# Redesigning a nanobody against Asp/Glu racemase

The target is an Asp/Glu racemase from Burkholderiales, possibly just one domain: MLPAPATKDSVFPMPRIALIHALAHSVAPINGAFERDWPQAVRMNLLDDSLSADLAAGGGGLDGAMHERFARLARYAVDTGAEGILFTCSAFGPCIDAVARTHAPMPVLRPNVLGD

The starting nanobody, numbered sequentially like the target: QVQLQESGGGLVQAGGSLRLSCAASGHSFRYYAMGWFRQAPGKEREFVGAIRRNGRGTSYADSVKDRFTISRDNAKNTVYLEMNNLKPEDTAVYYCAAPDRPGWFSRNPDELDYWGQGTQVTVSS

The two are predicted to dock like this:
């Protein structure tokens, strides 16, 4: 779950959220949704637009190199101060879940967590 | 679970300086904001200041702003409070505190989950 909104007694009202994209055309609509629904979040956008192409070129399978790649992306976001991560491409679920386990209790989410 | 232990308190003359430490034990220290409260005799605990998990953001009570500095060393799981230009009204038991919620901190002591045992600071005139 994303970090909860600030209360009246909170001393750090603007969390940094890393948005990690596999497709360039995901950037604008995801940021638009944050501007509408959570404008207090300081957004960091990180795009690796070779992720989807590399998955397709490899036949759609998620291998150890791809898992390590997601681990590196998450480490970078954490090291710059992210208080939560949203990966915006659902095709990499297992990689995202592994990152989420590694960085608990910090939220690491994928797009379908909000939908049933 | 996080366990917190303050040290570095003592007696100091007005105008002097003192540095407090808060050693934390816990595997997730680097994900939590940390902060300091103090309690003078007969008073409630009051917020002194807090620091973000990455050390790049601080918040201070107005009464200590520009005199106190909070820093952290995540490699040592330690938070520091450097107190300068101390005044008799700074006399209190100083507590290190943390929430059980990453990236967040509250000036309301009732909303924090982990507390040290406190260290006494006494400022003589």
């Amino acid at each position: 779950m994303l970090p909860a909104p600030a209360t009246k007694d909170s001393v750090f009202p603007m969390p940094r959220i890393a948005l990690i994209h596999a497709l360039a055309h995901s950037v604008a609509p995801i940021n638009g949704a944050f501007e509408r629904d959570w404008p207090q979040a300081v957004r960091m956008n990180l795009l690796d637009d070779s992720l989807s192409a590399d998955l397709a070129a490899g036949g759609g399978g998620l291998d150890g190199a791809m898992h390590e790649r997601f681990a590196r992306l998450a480490r970078y976001a954490v090291d710059t101060g992210a208080e939560g991560i949203l990966f915006t491409c659902s095709a990499f679920g297992p990689c995202i879940d592994a990152v989420a386990r590694t960085h608990a209790p910090m939220p690491v989410l994928r797009p379908n967590v909000l939908g049933d | 679970q996080v366990q917190l232990q303050e040290s570095g308190g003592g007696l100091v003359q007005a105008g002097g300086s003192l540095r407090l430490s808060c050693a934390a034990s816990g595997h997730s220290f680097r994900y939590y904001a940390m902060g300091w409260f103090r309690q003078a005799p007969g008073k409630e605990r009051e917020f002194v200041g807090a620091i973000r998990r990455n050390g790049r953001g601080t918040s201070y009570a107005d009464s200590v702003k520009d005199r106190f500095t909070i820093s952290r060393d995540n490699a040592k799981n330690t938070v520091y409070l450097e107190m300068n230009n101390l005044k008799p009204e700074d006399t209190a038991v100083y507590y290190c505190a943390a929430p059980d919620r990453p990236g967040w901190f509250s000036r309301n002591p009732d909303e924090l989950d982990y507390w040290g045992q406190g260290t006494q600071v006494t400022v003589s005139s």

Every structure and effect on binding here is a computed prediction, not a measurement.

## Variant 1

The starting design, our first incumbent, has no reliable pose on the target. How do A to Y at position 50 in CDR2 and G to H at position 103 in CDR3 affect recognition?

Predicted recognition suffers. The variant has no dependable pose either, so contacts cannot tell us why.

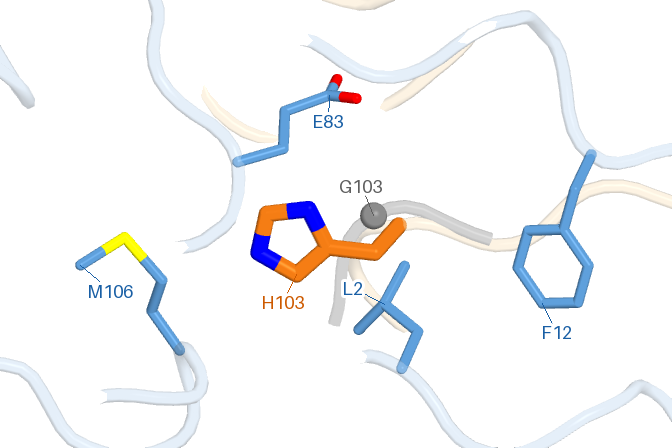
G to H at position 103 near target F12, E83 and M106, with the old side chain gray, the new one orange and target residues blue. Throughout, dashed lines are the polar contacts of just the one model drawn; the text goes by what most predictions agree on, which may be fewer bonds.

## Variant 2

Before we order A to W at position 50 with R to N at position 101 in CDR3, neither with known contacts, do they hurt binding?

Yes, predicted binding suffers. The pose remains uncertain, and we cannot separate the added ring from the lost charge.

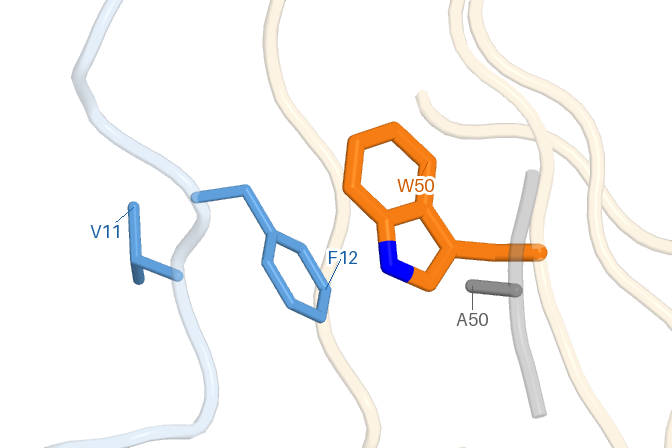
A to W at position 50, with target V11 and F12.

## Variant 3

Do A to K at position 50 and G to L at position 103, both enlarging small residues, affect binding?

They seem to: modelled binding weakens, again without a trustworthy pose. Position 50 may prefer a small residue, though each substitution there has come with a second mutation.

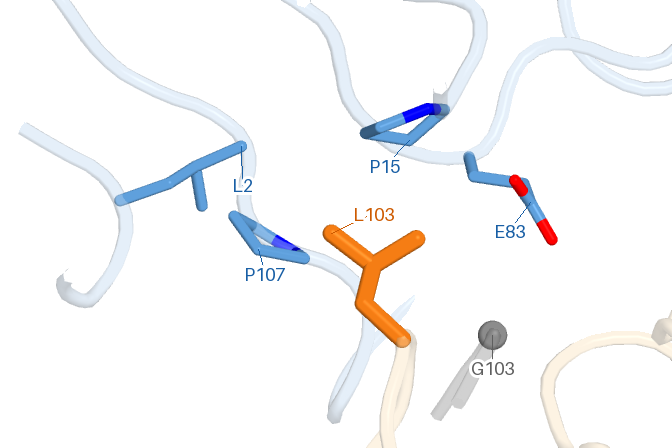
G to L at position 103, with target P15, E83 and P107.

## Variant 4

Still working from the unplaced starting design, what do R to S at position 53 in CDR2 and F to L at position 105 in CDR3 do to recognition?

Predicted recognition improves, giving a new incumbent with a credible pose. Binder S53 grazes target E83, while binder L105 rests against target V11 and hydrogen-bonds to it backbone to backbone. Smaller side chains may let the loops settle, but either mutation could be responsible.

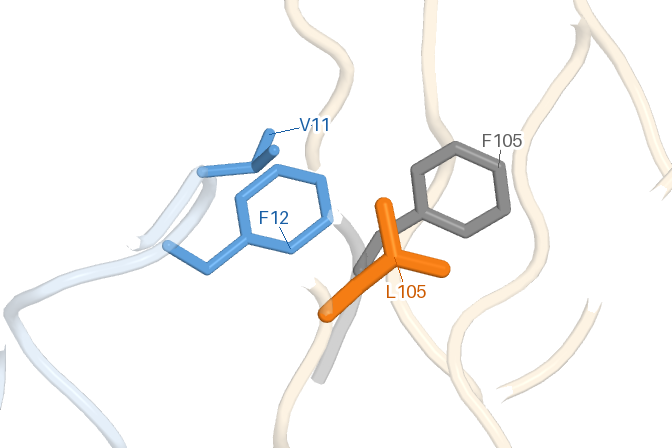
F to L at position 105, with target V11 and F12.

## Variant 5

Binder N54 in CDR2 lies against target G81. Does N to S at position 54 hurt binding?

No, it is predicted to help, and we carry it forward. S54 keeps the contact, and an unfavorable approach between binder E111 and target D9, both negative, disappears. Serine may fit more easily against glycine, where the target offers mostly backbone.

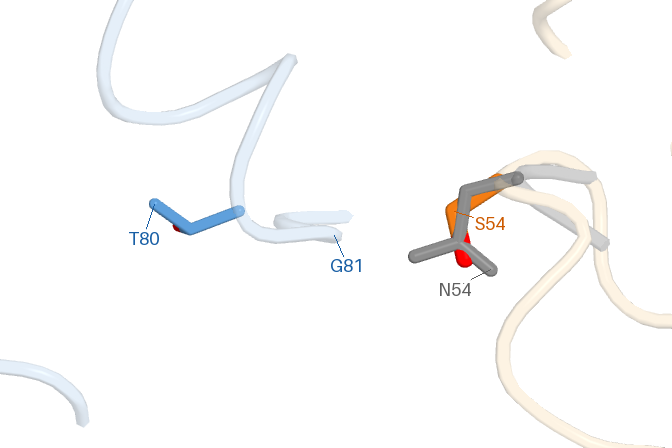
N to S at position 54, with target T80 and G81.

## Variant 6

Binder Y31 in CDR1 hydrogen-bonds to target H103 and nestles against H103, P105 and M106. Does Y to L at position 31 affect binding?

It seems to: predicted binding weakens, and the pose becomes unreliable. Leucine is hydrophobic but lacks both the flat ring and the hydroxyl, which this patch probably uses.

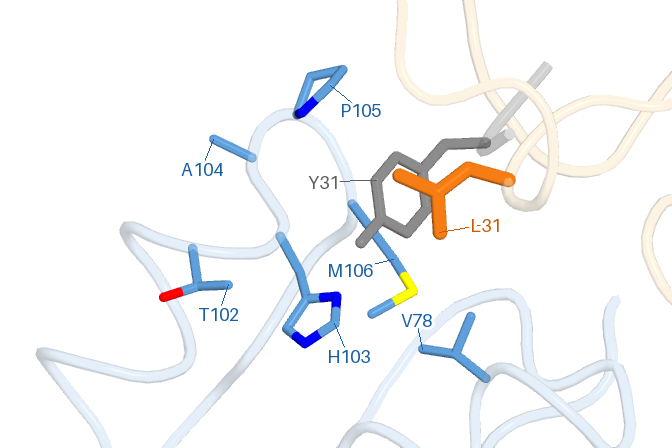
Y to L at position 31, with target H103, P105 and M106.

## Variant 7

How does Y to W at position 31, putting a larger ring against target H103, P105 and M106, change recognition?

Predicted recognition suffers badly, and no convincing pose survives. Aromatic character alone seems insufficient: tryptophan is wider and places its hydrogen-bond donor differently.

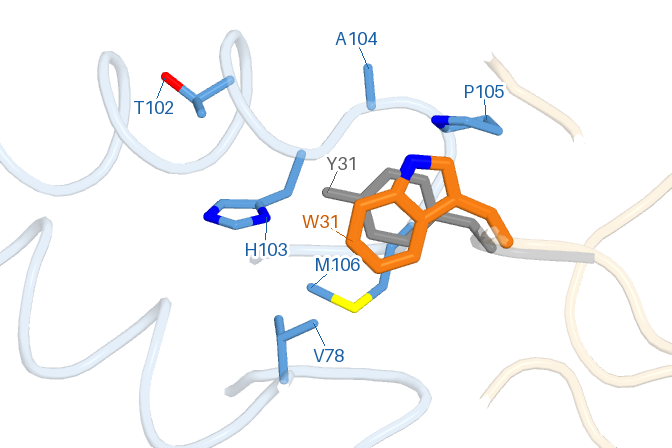
Y to W at position 31, with target H103, P105 and M106.

## Variant 8

In CDR3, binder S106 brushes target D9 and V11, and binder R107 shares a backbone hydrogen bond with D9. Do S to R at position 106 and R to N at position 107 hurt binding?

Yes, modelled binding suffers, and the pose is no longer secure. Asparagine could make the same backbone bond, so bulk at 106 or the missing arginine may be disturbing the loop.

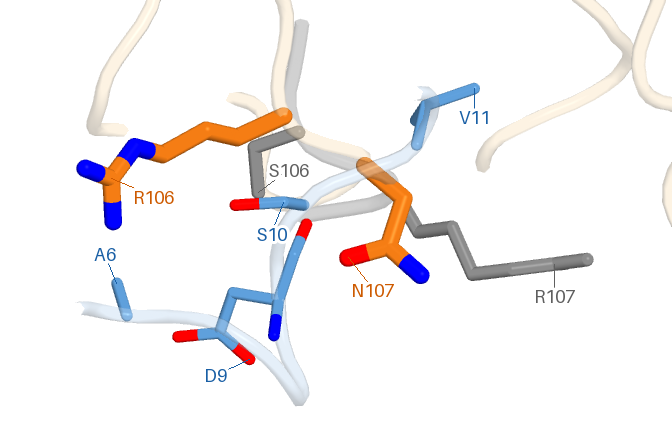
S to R at position 106 and R to N at position 107, with target D9, S10 and V11.

## Variant 9

Binder S59 in CDR2 skims target V11 and F12, while binder L105 holds V11. Do S to K at position 59 and L to F at position 105 affect binding?

They seem to: predicted binding improves, and this becomes the incumbent. K59 leans on target V11, probably through its hydrocarbon stem. F105 keeps the V11 contacts and reaches F12. Binder W104 gains a hydrogen bond to target S10, S106 bonds to the D9 backbone, and R107 settles against D9. Broader coverage plausibly helps, though the credit cannot be divided.

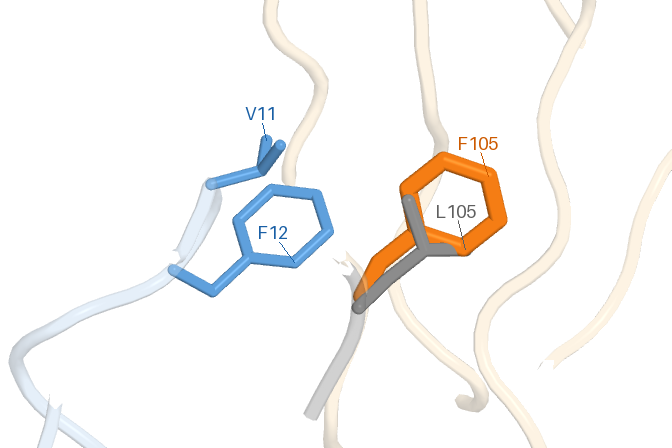
L to F at position 105, with target V11 and F12.

## Variant 10

Binder P99 in CDR3 makes no lasting target contact, and F105 covers target V11 and F12. What happens to recognition with P to A at position 99 and F to L at position 105?

Predicted recognition improves, and both mutations are kept. A99 also stays off the target, and L105 retains V11 but releases F12. Binder R107 shifts its packing from target D9 to V11 and bonds to the S10 backbone, while S106 loses its bond to D9. Removing proline may let CDR3 relax, but this pair does not show that leucine beats phenylalanine.

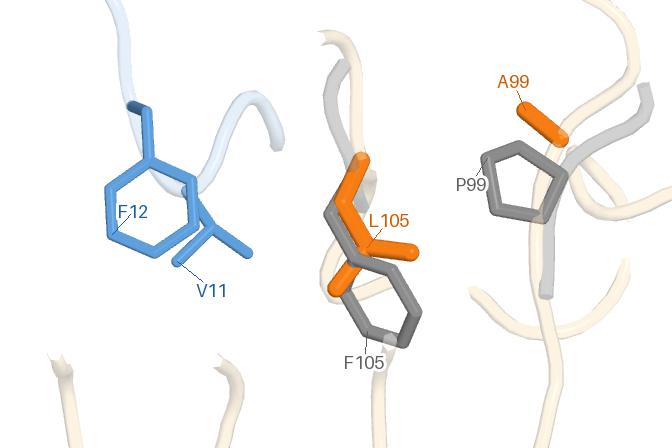
F to L at position 105 and P to A at position 99, with target V11 and F12.

## Variant 11

Binder S53 just reaches target E83, and S106 lightly touches D9 and V11. Should we expect S to N at position 53 with S to G at position 106 to hurt binding?

Yes, predicted binding suffers. N53 presses closer to E83, G106 keeps its faint contacts, and binder W104 packs against target S10. However, binder R101, W104 and R107 lose hydrogen bonds to target A4, S10 and D9 respectively. Glycine may loosen CDR3, or asparagine may shift the pose.

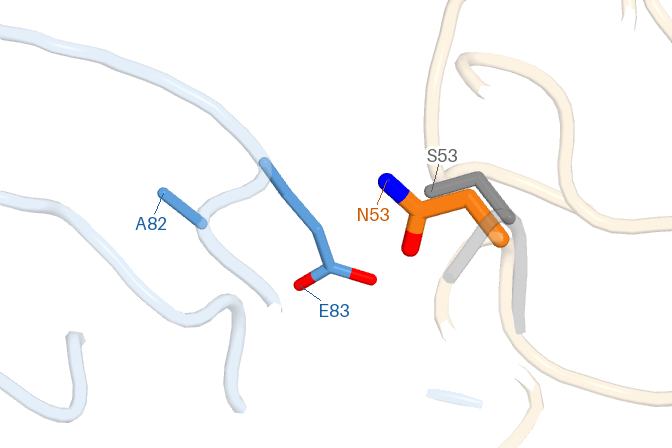
S to N at position 53, with target A82 and E83.

## Variant 12

Binder Y31 still bonds to target H103 and covers P105 and M106. Does Y to N at position 31 affect binding?

It seems to: predicted binding weakens sharply, leaving no reliable pose. Asparagine can form hydrogen bonds but probably lacks tyrosine's reach and packing surface.

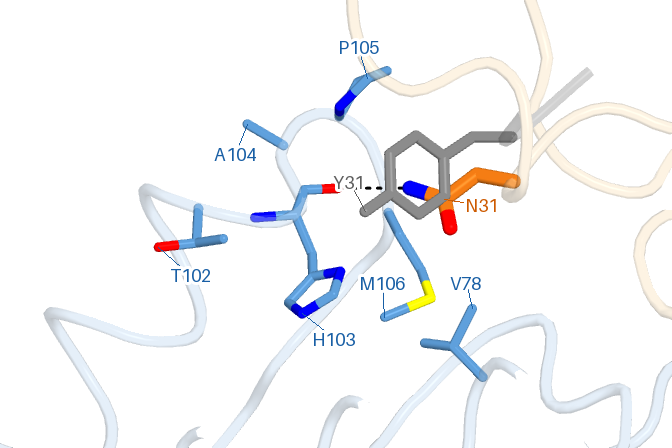
Y to N at position 31, with target H103, P105 and M106.

## Variant 13

Binder Y31 and P102, in CDR3, both touch target P105. How does recognition respond to Y to H at position 31 with P to L at position 102?

Predicted recognition suffers greatly. H31 keeps a hydrogen bond to target H103 and packs with V78, H103 and M106, but leaves P105. L102 touches target P105 and M106. The smaller ring may fit poorly, or the loop may miss proline's rigidity; the contacts alone hardly explain so large a drop.

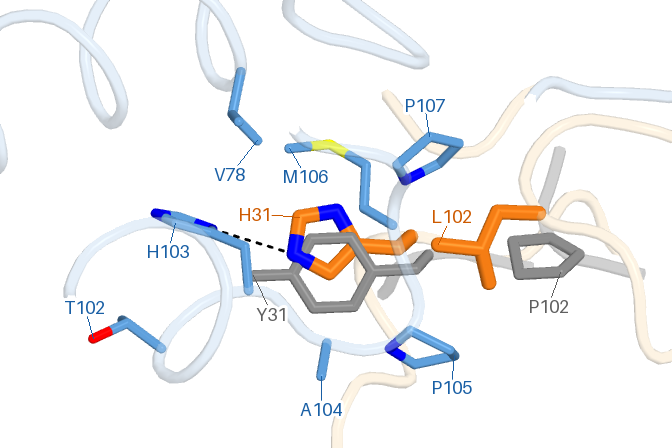
Y to H at position 31 and P to L at position 102, with target V78, H103, P105 and M106.

## Variant 14

In CDR2, binder I51 grazes target F12, while R52 lies against F12, bonds to the M14 backbone and forms a salt bridge with E83. Do I to T at position 51 and R to T at position 52 hurt binding?

Yes, computed binding suffers. Both threonines still reach F12, but the hydrogen bond and salt bridge vanish. Losing arginine's length and charge is the likeliest cause, though it is not tested alone.

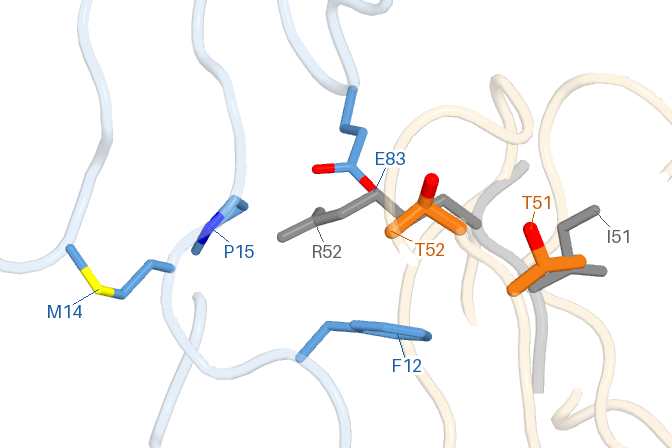
R to T at position 52 and I to T at position 51, with target F12, M14 and E83.

## Variant 15

Binder S106 brushes target D9 and V11, and N108 in CDR3 rests on D9. Do S to Y at position 106 and N to S at position 108 affect binding?

They seem to: predicted binding weakens. Y106 packs against target D9 and S10, but S108 loses steady contact. Binder W104 gives up its bond to S10, and R101 and L105 stop packing on target A4 and V11 respectively. Either mutation may displace the loop.

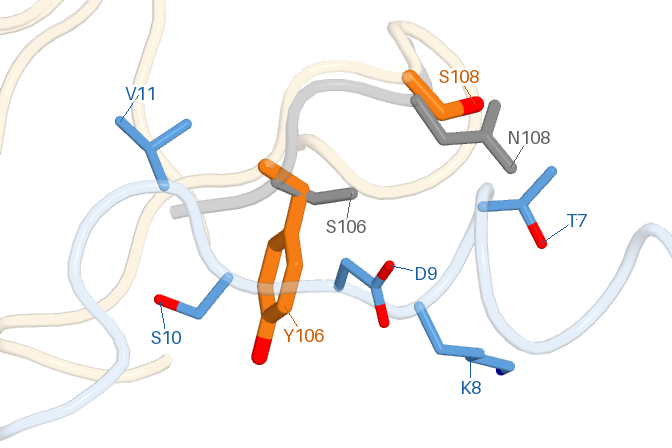
S to Y at position 106 and N to S at position 108, with target D9, S10 and V11.

## Variant 16

Binder R56 in CDR2 lies against target T80. What does R to N at position 56 do to recognition?

Predicted recognition looks essentially the same, and the incumbent stays. N56 only grazes T80, suggesting that this packing contributes little.

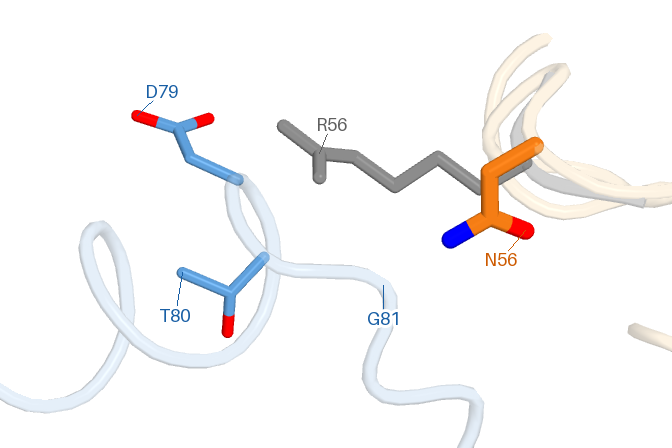
R to N at position 56, with target D79, T80 and G81.

## Variant 17

Binder A50 touches target F12, while R101 packs against target A4 and bonds to its backbone. Do A to Y at position 50 and R to M at position 101 hurt binding?

Yes, predicted binding suffers severely, and the pose becomes uncertain. Tyrosine probably crowds F12, and methionine cannot replace arginine's side-chain hydrogen bonding. Either could matter.

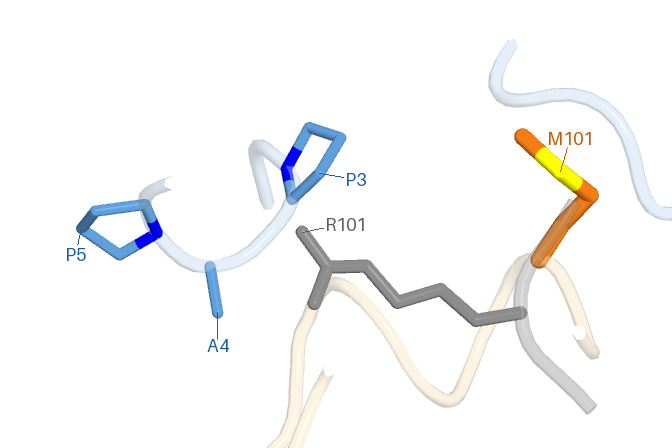
R to M at position 101, laid onto the incumbent's pose, with target P3, A4 and P5.

## Variant 18

Binder A33 in CDR1 also touches target F12. Does A to K at position 33 affect binding?

It seems to: predicted binding weakens greatly. K33 keeps the packing, bonds to the F12 backbone and forms a salt bridge with target E83. Yet binder Y31 leaves target P105, R101 and R107 lose their bonds to A4 and S10, and binder R30 approaches the similarly charged target R75. Lysine seemingly wins local contacts by pushing the wider interface out of place.

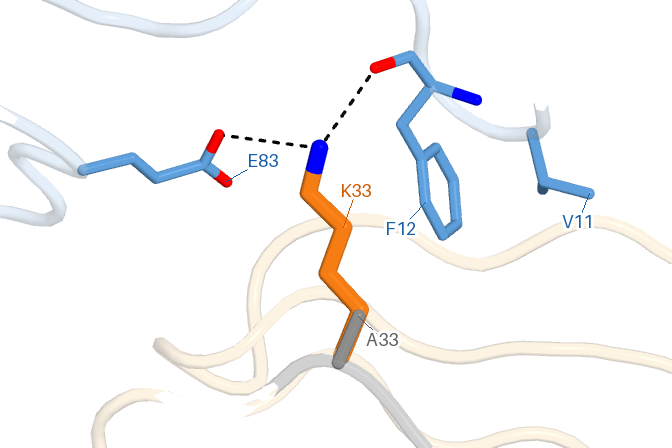
A to K at position 33, with target V11, F12 and E83.

## What the target asks of a binder

The best design is variant 10, carrying S53, S54, K59, A99 and L105: QVQLQESGGGLVQAGGSLRLSCAASGHSFRYYAMGWFRQAPGKEREFVGAIRSSGRGTKYADSVKDRFTISRDNAKNTVYLEMNNLKPEDTAVYYCAAADRPGWLSRNPDELDYWGQGTQVTVSS

It is predicted to bind far better than the start, with a moderately confident interface.

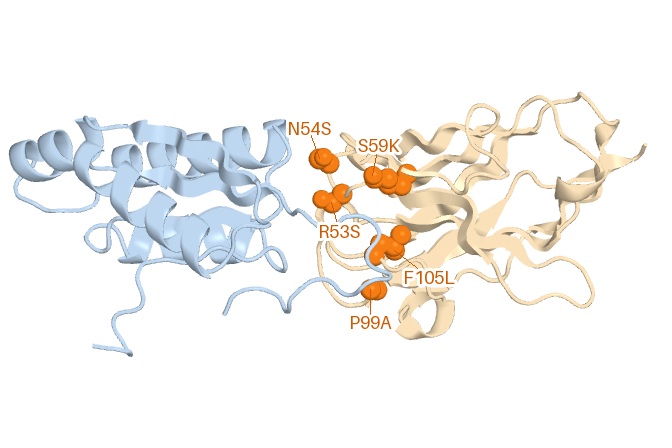
The whole final complex, with the target pale blue, the binder pale orange and side chains that differ from the start as orange spheres.

The predictions favor tyrosine at binder position 31, against target H103, P105 and M106, with binder Y32 and P102 also covering P105. Around target F12, they favor small residues at 33 and probably 50, plus a long, positive R52 that reaches E83. Binder R30 adds a salt bridge to target D79.

Target V11 sits among binder K59, L105, R107 and framework F47, and position 105 appears to accept leucine or phenylalanine. The better models keep the hydrogen bonds from CDR3 residues R101, W104, L105 and R107 to the target's A4 and D9 to V11 stretch. Serine suits 53, 54 and 106, and alanine suits 99, though only 54 is tested alone. Position 56 looks tolerant, and the repulsion between binder E111 and target D9 is present again in the final model.

The predictions argue against replacing Y31, crowding F12, removing the arginines at 52, 101 or 107, and buying a new contact at the cost of the existing network.